Client: Which surface does my nanobody cover on this bacterial MoaD/ThiS family protein?

The target: MQVCIPPPLRSYTGGRARVEVVGSTLGAVLDALDARYPGLRFRIVDEQDRIRPHIRFIVREEFAPTLAYPLETGDEVQIICALSGGSSDLNFNHQGTKTPRRQGRFVPWASP

The starting nanobody: EVQLVESGGGLVQAGGSLRLSCVASGITDGLKIMAWYRQPPGNERDWVATIVKKGTQYADSVKGRFTVSRDNAKNTLYLQMNSLEPEDTATYYCWDDFREIWGQGTLVTVSS

Here is the predicted structure of the unmutated complex.
Amino acid sequence: MQVCIPPPLRSYTGGRARVEVVGSTLGAVLDALDARYPGLRFRIVDEQDRIRPHIRFIVREEFAPTLAYPLETGDEVQIICALSGGSSDLNFNHQGTKTPRRQGRFVPWASP
Amino acid sequence: EVQLVESGGGLVQAGGSLRLSCVASGITDGLKIMAWYRQPPGNERDWVATIVKKGTQYADSVKGRFTVSRDNAKNTLYLQMNSLEPEDTATYYCWDDFREIWGQGTLVTVSS
């Protein structure tokens, strides 16, 4: 199935917006993602397997609230990252990431 | 070309209400995953709400006071804001998550 990676997490996938993995639940899909892209799962869930407050999942055009949410063949998983962060902009830096200046938090996809 | 244009911002007294609109032009396959964000003066852009076909989710700070809706025939997203507080003062942005497009923003000022 296809997993749509939100912009803030694409540094973990080498810039890929869509990744194909297999899993019968959201939790299994996250495990498969992390096996392929180490560290990605920790940005989505904490060490107690709680979904981080700014992360949402959309499957079959509805919110999927838990990691036990079942997936079917042909499903697409959209990961939404509702971060608070980032100021004005952008970011055109050569580090390839939107490194915030000091307190200036910065959300790359949020900048016009 | 797809464009998002927000409107309906303005000055309102605390306790008042305001309704924002976001008109999407150039769309041929309808609204998909849409969101409202806001950027308070001197601060980072914060998530407000996301709407999908079968559901809506809100940031805790606006839950119960704000309602997102959409009119798919008009490709228009709405934000009804009730019981406004000075902390709701911000530039409000429409976000098309599927197409990764921002609107230009509309300013809401809530005075005591």

Consultant: Mainly a face of strands and adjoining loops. Numbering each chain sequentially, binder I33 lies against target I58 and Q78, while CDR2 covers target R56 and E61 through F63. In CDR3, E100 forms a salt bridge with target R10, and framework residues reach toward the target's tail. However plausible, these structures and all the binding effects are predictions, not measurements.

Client: What does I33V do to the binder?

Consultant: Predicted affinity decreases sharply. This CDR1 isoleucine rests against target I58 and Q78, and with valine the binder has no reliable placement. Valine is only a methyl group shorter, so that extra reach may matter. We keep the starting design.

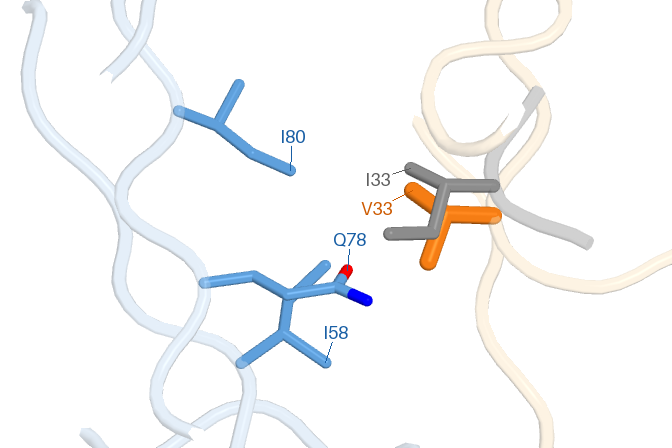
I33V near target I58, Q78 and I80, with the old side chain gray, the new one orange and target residues blue. Throughout, dashed lines are the polar contacts of just the one model drawn; the text goes by what most predictions agree on, which may be fewer bonds.

Client: How about K54N, Q57T, D97P and F98I together?

Consultant: They bring a large decrease in predicted affinity. In CDR2, K54 makes a backbone hydrogen bond with target E61, and Q57 hydrogen-bonds to target R56. In CDR3, D97 and F98 only graze the target. The variant's arrangement is uncertain, and no mutation can be singled out.

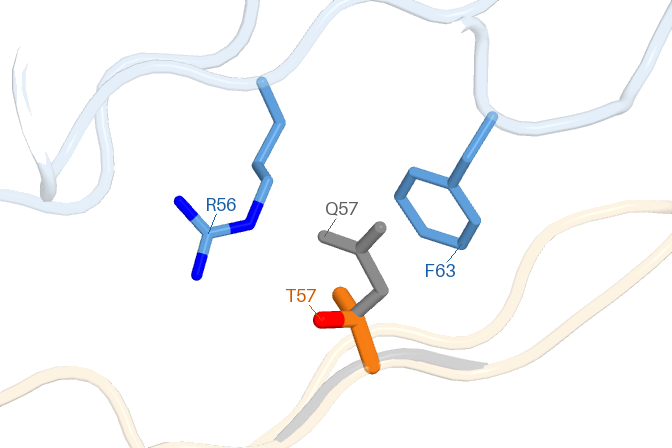
Q57T near target R56 and F63, with the variant overlaid on the earlier design's pose.

Client: And V52I with D97Y?

Consultant: Predicted affinity decreases, so the start remains the best design so far. V52 in CDR2 nestles among target I58, E61 and F63, while D97 brushes target I80. Both replacements add bulk, but without a dependable model of the complex, the cause is unclear.

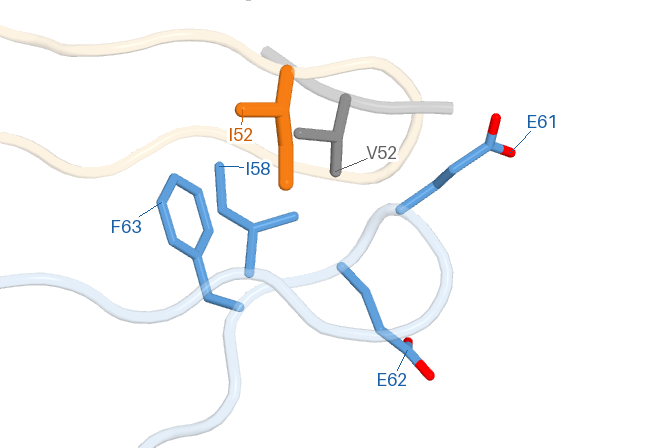
V52I beside target I58, E61, E62 and F63.

Client: What happens with T50W, Q57D, D97Y and F98W?

Consultant: Predicted affinity increases greatly, and all four are carried forward. In CDR2, T50 touches only target F63, whereas W50 also spreads over I80, C81 and A82. D57 replaces a hydrogen bond to target R56 with a salt bridge. In CDR3, Y97 leans on target I80 and hydrogen-bonds to the C81 backbone, while W98 lies against target C4 and Q78, hydrogen-bonding to the latter.

The binder shifts, bringing I33 onto target I80 and taking W47 off target R56. Broad aromatic rings plausibly suit this largely nonpolar patch, though the credit belongs to the group.

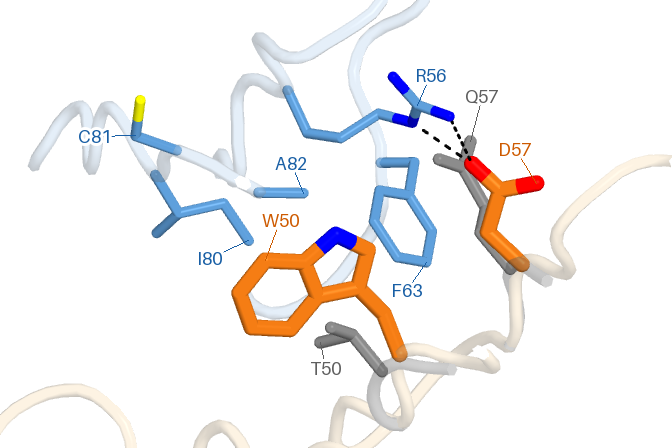
T50W and Q57D with target R56, F63, I80, C81 and A82.

Client: From there, what about W50T, V52A, K54R and W98D?

Consultant: The result is a steep decrease in predicted affinity, with no trustworthy pose. The variant removes the tryptophans covering target I80 and C4, trims V52 beside target I58 and F63, and alters K54 beside target E61. Lost nonpolar surface is a likely cause, but the effects are inseparable.

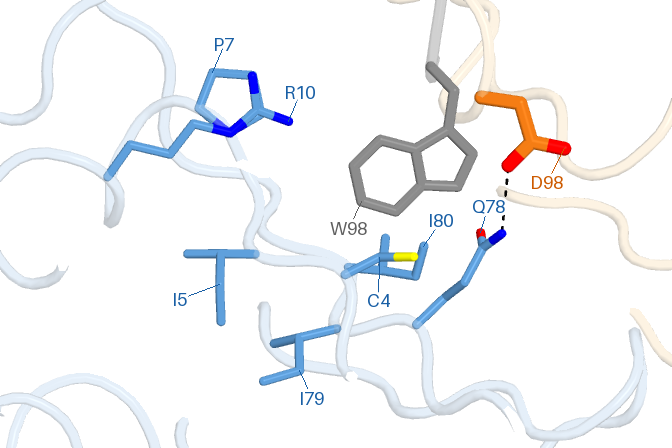
W98D near target C4, I5, Q78, I79 and I80.

Client: What does W98K do alone?

Consultant: Predicted affinity decreases markedly. The ring's contacts with target C4 and Q78 vanish, and lysine ends up near target R18, where the positive charges probably repel. As the binder moves, I33, W50 and K54 also lose contacts.

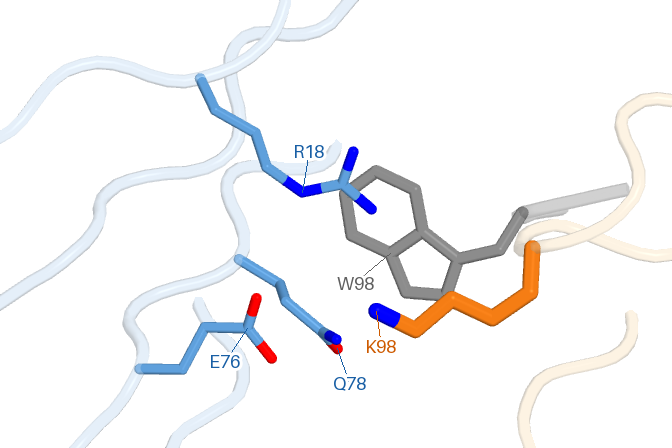
W98K with target R18, E76 and Q78, the old binder overlaid on the new pose.

Client: And W98I?

Consultant: Here too, predicted affinity decreases heavily, and the binder's position becomes uncertain. Isoleucine is hydrophobic but has neither the flat face that covers target C4 and Q78 nor a side-chain hydrogen-bond donor. Nonpolar character alone appears insufficient.

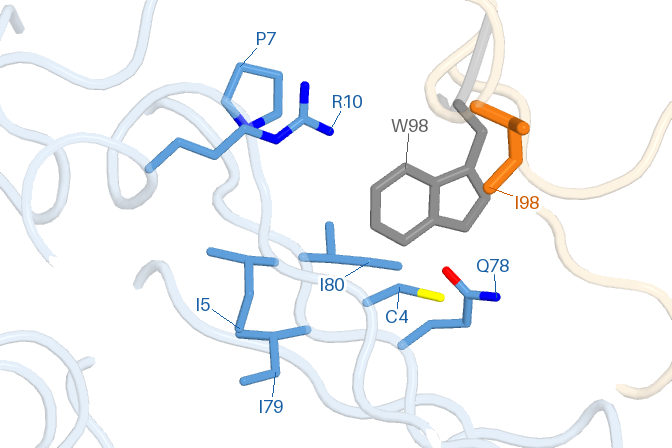
W98I near target C4, I5, Q78, I79 and I80.

Client: How does D57K fare?

Consultant: It causes a large decrease in predicted affinity. Binder D57 pairs with target R56 and touches F63. Lysine would put a positive charge beside that arginine, which may explain why no convincing complex emerges.

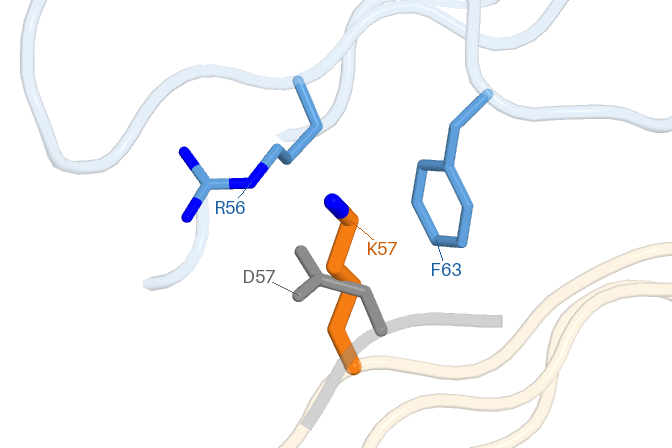
D57K beside target R56 and F63.

Client: What about V52T with G55A?

Consultant: Predicted affinity decreases strongly. Threonine puts a hydroxyl where V52 meets the nonpolar target residues I58 and F63. Alanine adds a methyl to a CDR2 glycine that skims F63, possibly straining the loop. Either could matter, and the new pose is too uncertain to tell.

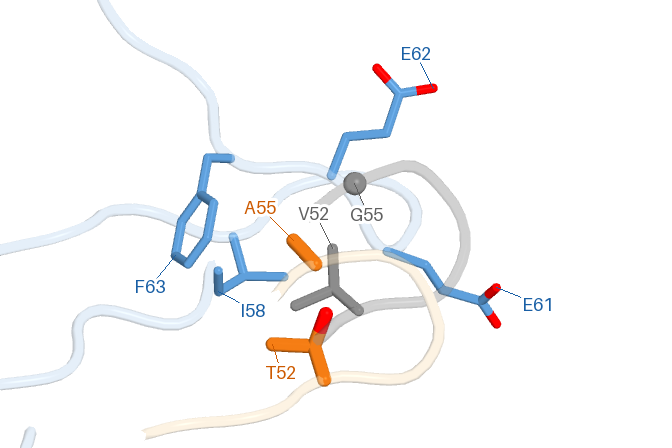
V52T and G55A near target I58, E61, E62 and F63.

Client: What follows from Y97G?

Consultant: A major decrease in predicted affinity. Glycine gives up the contact with target I80 and the hydrogen bond to C81, making a backbone hydrogen bond to target Q78 instead. Binder W98 loses its own bond to Q78 and its contact with C4, suggesting that tyrosine helps position its neighbor.

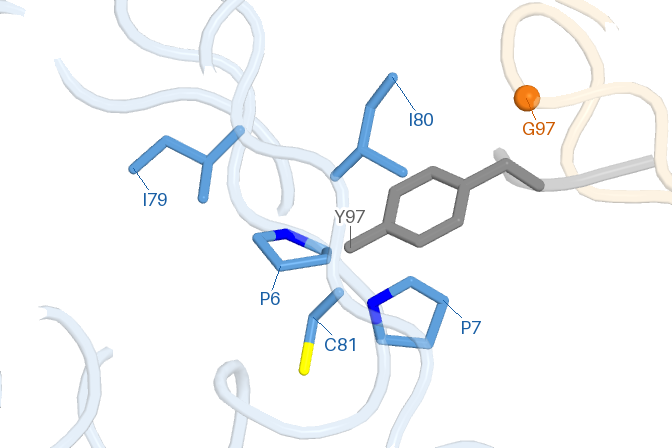
Y97G with target P6, P7, I79, I80 and C81.

Client: And Y97L with W98H?

Consultant: Predicted affinity decreases substantially. Both smaller side chains merely graze target Q78, and the hydrogen bonds to C81 and Q78 disappear. The shifted binder gains framework contacts with target S84 and W109, but W50 leaves target F63 and A82, and I33 leaves I80. The peripheral gains apparently cannot make up for that.

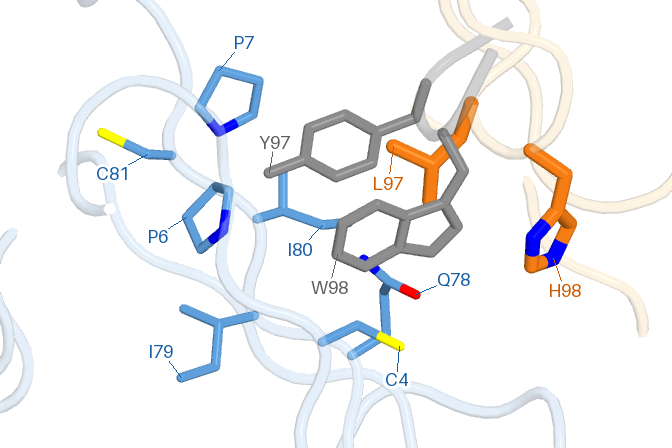
W98H and Y97L near target C4, P7, Q78, I80 and C81.

Client: What is the effect of D57M?

Consultant: Predicted affinity decreases by a wide margin. Methionine still touches target R56 and F63 but cannot form the salt bridge, and binder W47 slips off target A82. Together with D57K, this suggests that the negative charge matters here.

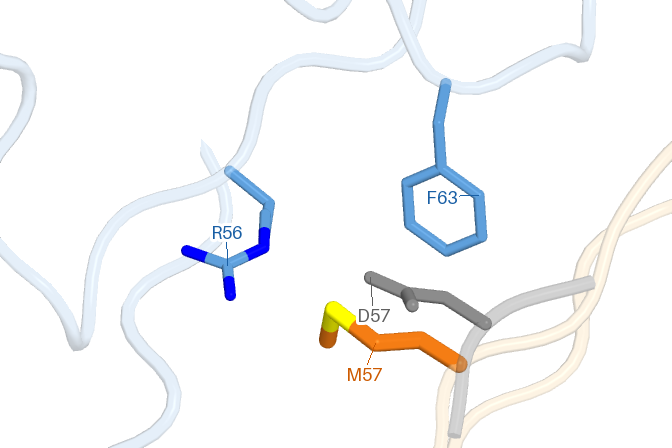
D57M beside target R56 and F63.

Client: How about V52I with K53P?

Consultant: Predicted affinity increases, making this the best design so far. In a shifted pose, I52 keeps target I58 and F63 and also reaches E62. P53 stays against target E61, though lysine's salt bridge is gone. Better filling or a stiffer CDR2 could be responsible. V52I also appears in an earlier losing pair, so its value may depend on its surroundings.

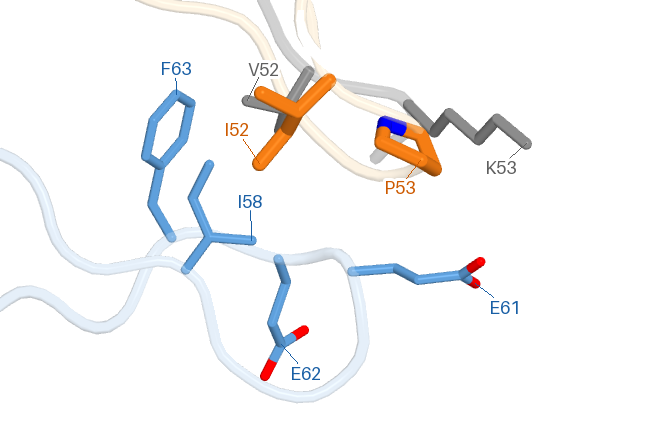
V52I and K53P with target I58, E61, E62 and F63.

Client: What do I33N and E100V do on that background?

Consultant: They produce a pronounced decrease in predicted affinity. I33 sits against target I58 and I80, which polar asparagine hardly reaches. E100 lightly touches target P7 and R10, whereas valine meets target W109. Binder W50 loses contacts too, and W98 loses its hydrogen bond. Polarity at position 33 is a plausible culprit, but neither mutation is isolated.

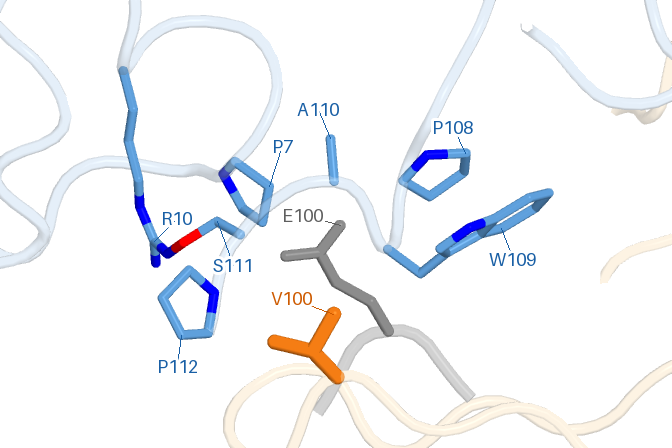
E100V with target P7, R10 and the stretch from P108 to P112.

Client: And Y97T?

Consultant: Predicted affinity decreases sharply. Threonine keeps a hydroxyl but seems too short to use it as tyrosine does: the bond to target C81 disappears, leaving faint contact with Q78 and I80. Binder W98 also comes away from target C4 and I5, and W50 from F63.

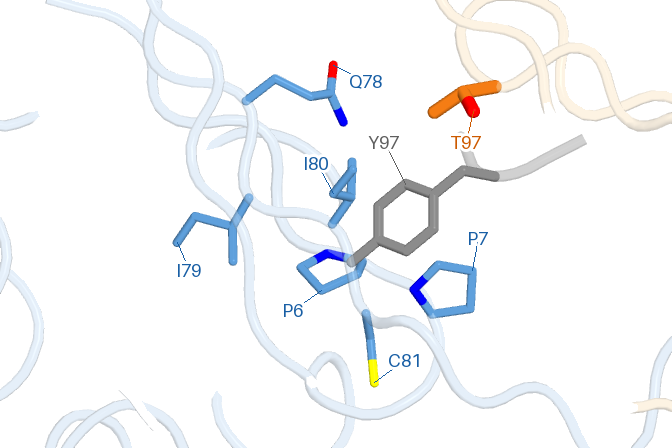
Y97T near target P7, Q78, I80 and C81.

Client: What about W95M?

Consultant: With this one, predicted affinity increases, and the mutation is kept. Neither residue at the base of CDR3 touches the target steadily, so direct contacts do not explain it. The binder does shift, bringing Y37 against target A82, W98 against I79 and E100 against P7. A slimmer, flexible side chain may let its neighbors settle closer.

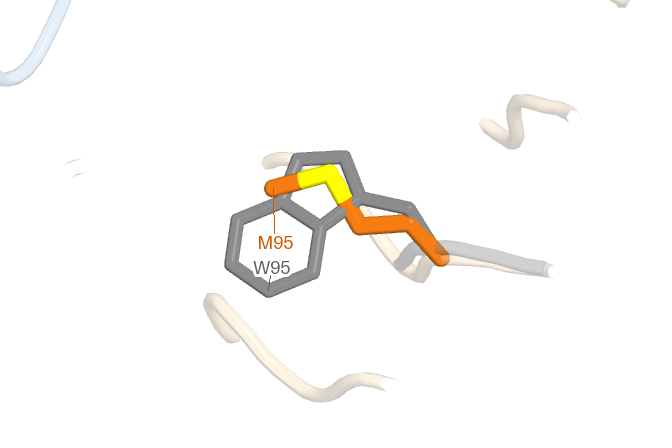
W95M with the old binder overlaid on the new pose and no target residue near enough to draw.

Client: How do T56I, D57F, A59Y and Y97L fare?

Consultant: Predicted affinity decreases greatly, and the complex cannot be modelled reliably. In CDR2, T56 skims target F63 and A59 has no lasting contact. D57F removes the charge that pairs with target R56, while Y97L removes the ring against target P7 and I80 and the hydroxyl's bond to C81. Those losses fit earlier results, though blame cannot be divided.

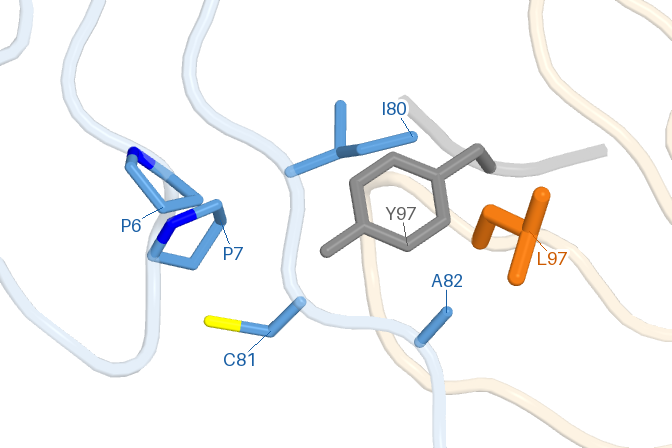
Y97L near target P6, P7, I80, C81 and A82.

Client: And I52A, P53K, K54R and D57Q?

Consultant: There is a large decrease in predicted affinity, again with an uncertain pose. Alanine shrinks the side chain among target I58, E62 and F63, and glutamine cannot form a salt bridge with target R56. Positive residues at 53 and 54 might suit target E61 and E62, but any benefit fails to rescue this combination.

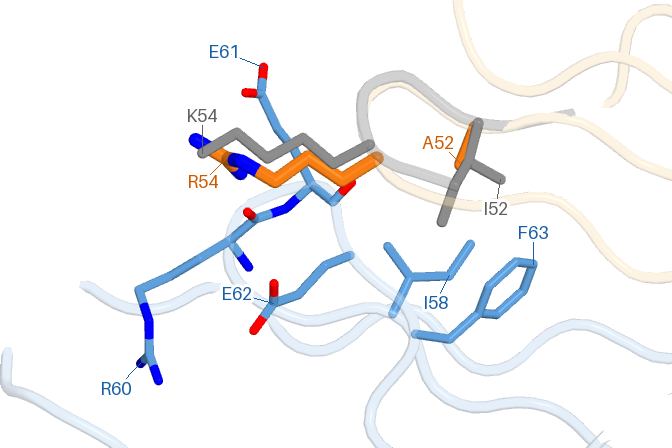
K54R and I52A near target I58 and R60 through F63, with the variant overlaid on the earlier design's pose.

Client: Which design is best overall?

Consultant: The one carrying T50W, V52I, K53P, Q57D, W95M, D97Y and F98W. Its predicted affinity is far above the start's, and its interface is modelled with confidence.

Its sequence: EVQLVESGGGLVQAGGSLRLSCVASGITDGLKIMAWYRQPPGNERDWVAWIIPKGTDYADSVKGRFTVSRDNAKNTLYLQMNSLEPEDTATYYCMDYWREIWGQGTLVTVSS

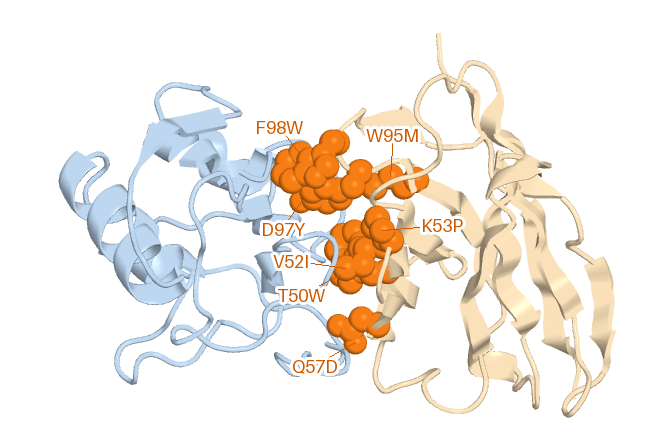
The whole final complex, with the target pale blue, the binder pale orange and side chains that differ from the start as orange spheres.

Client: So what does this target want from a binder?

Consultant: The predictions favor aromatic coverage of the target strand from Q78 to C81 and its neighbors. Binder W50 spans target F63 and I80 through A82. Y97 covers target P7 and I80 and bonds to the C81 backbone. W98 covers target C4 through P6 and Q78 through I80, bonding to Q78. Single substitutions support Y97 and W98, while W50 changes only in combinations.

Around that core, the models favor isoleucine at binder positions 33 and 52 against target I58, and a negative charge at 57 facing target R56. P53 and K54 sit against target E61, E100 pairs with target R10, and methionine at 95 seems to help indirectly.

The predictions argue against shrinking the aromatic residues, putting shorter or polar side chains at 33 or 52, placing lysine at 57 or 98, and trading central contacts for ones on the target's tail.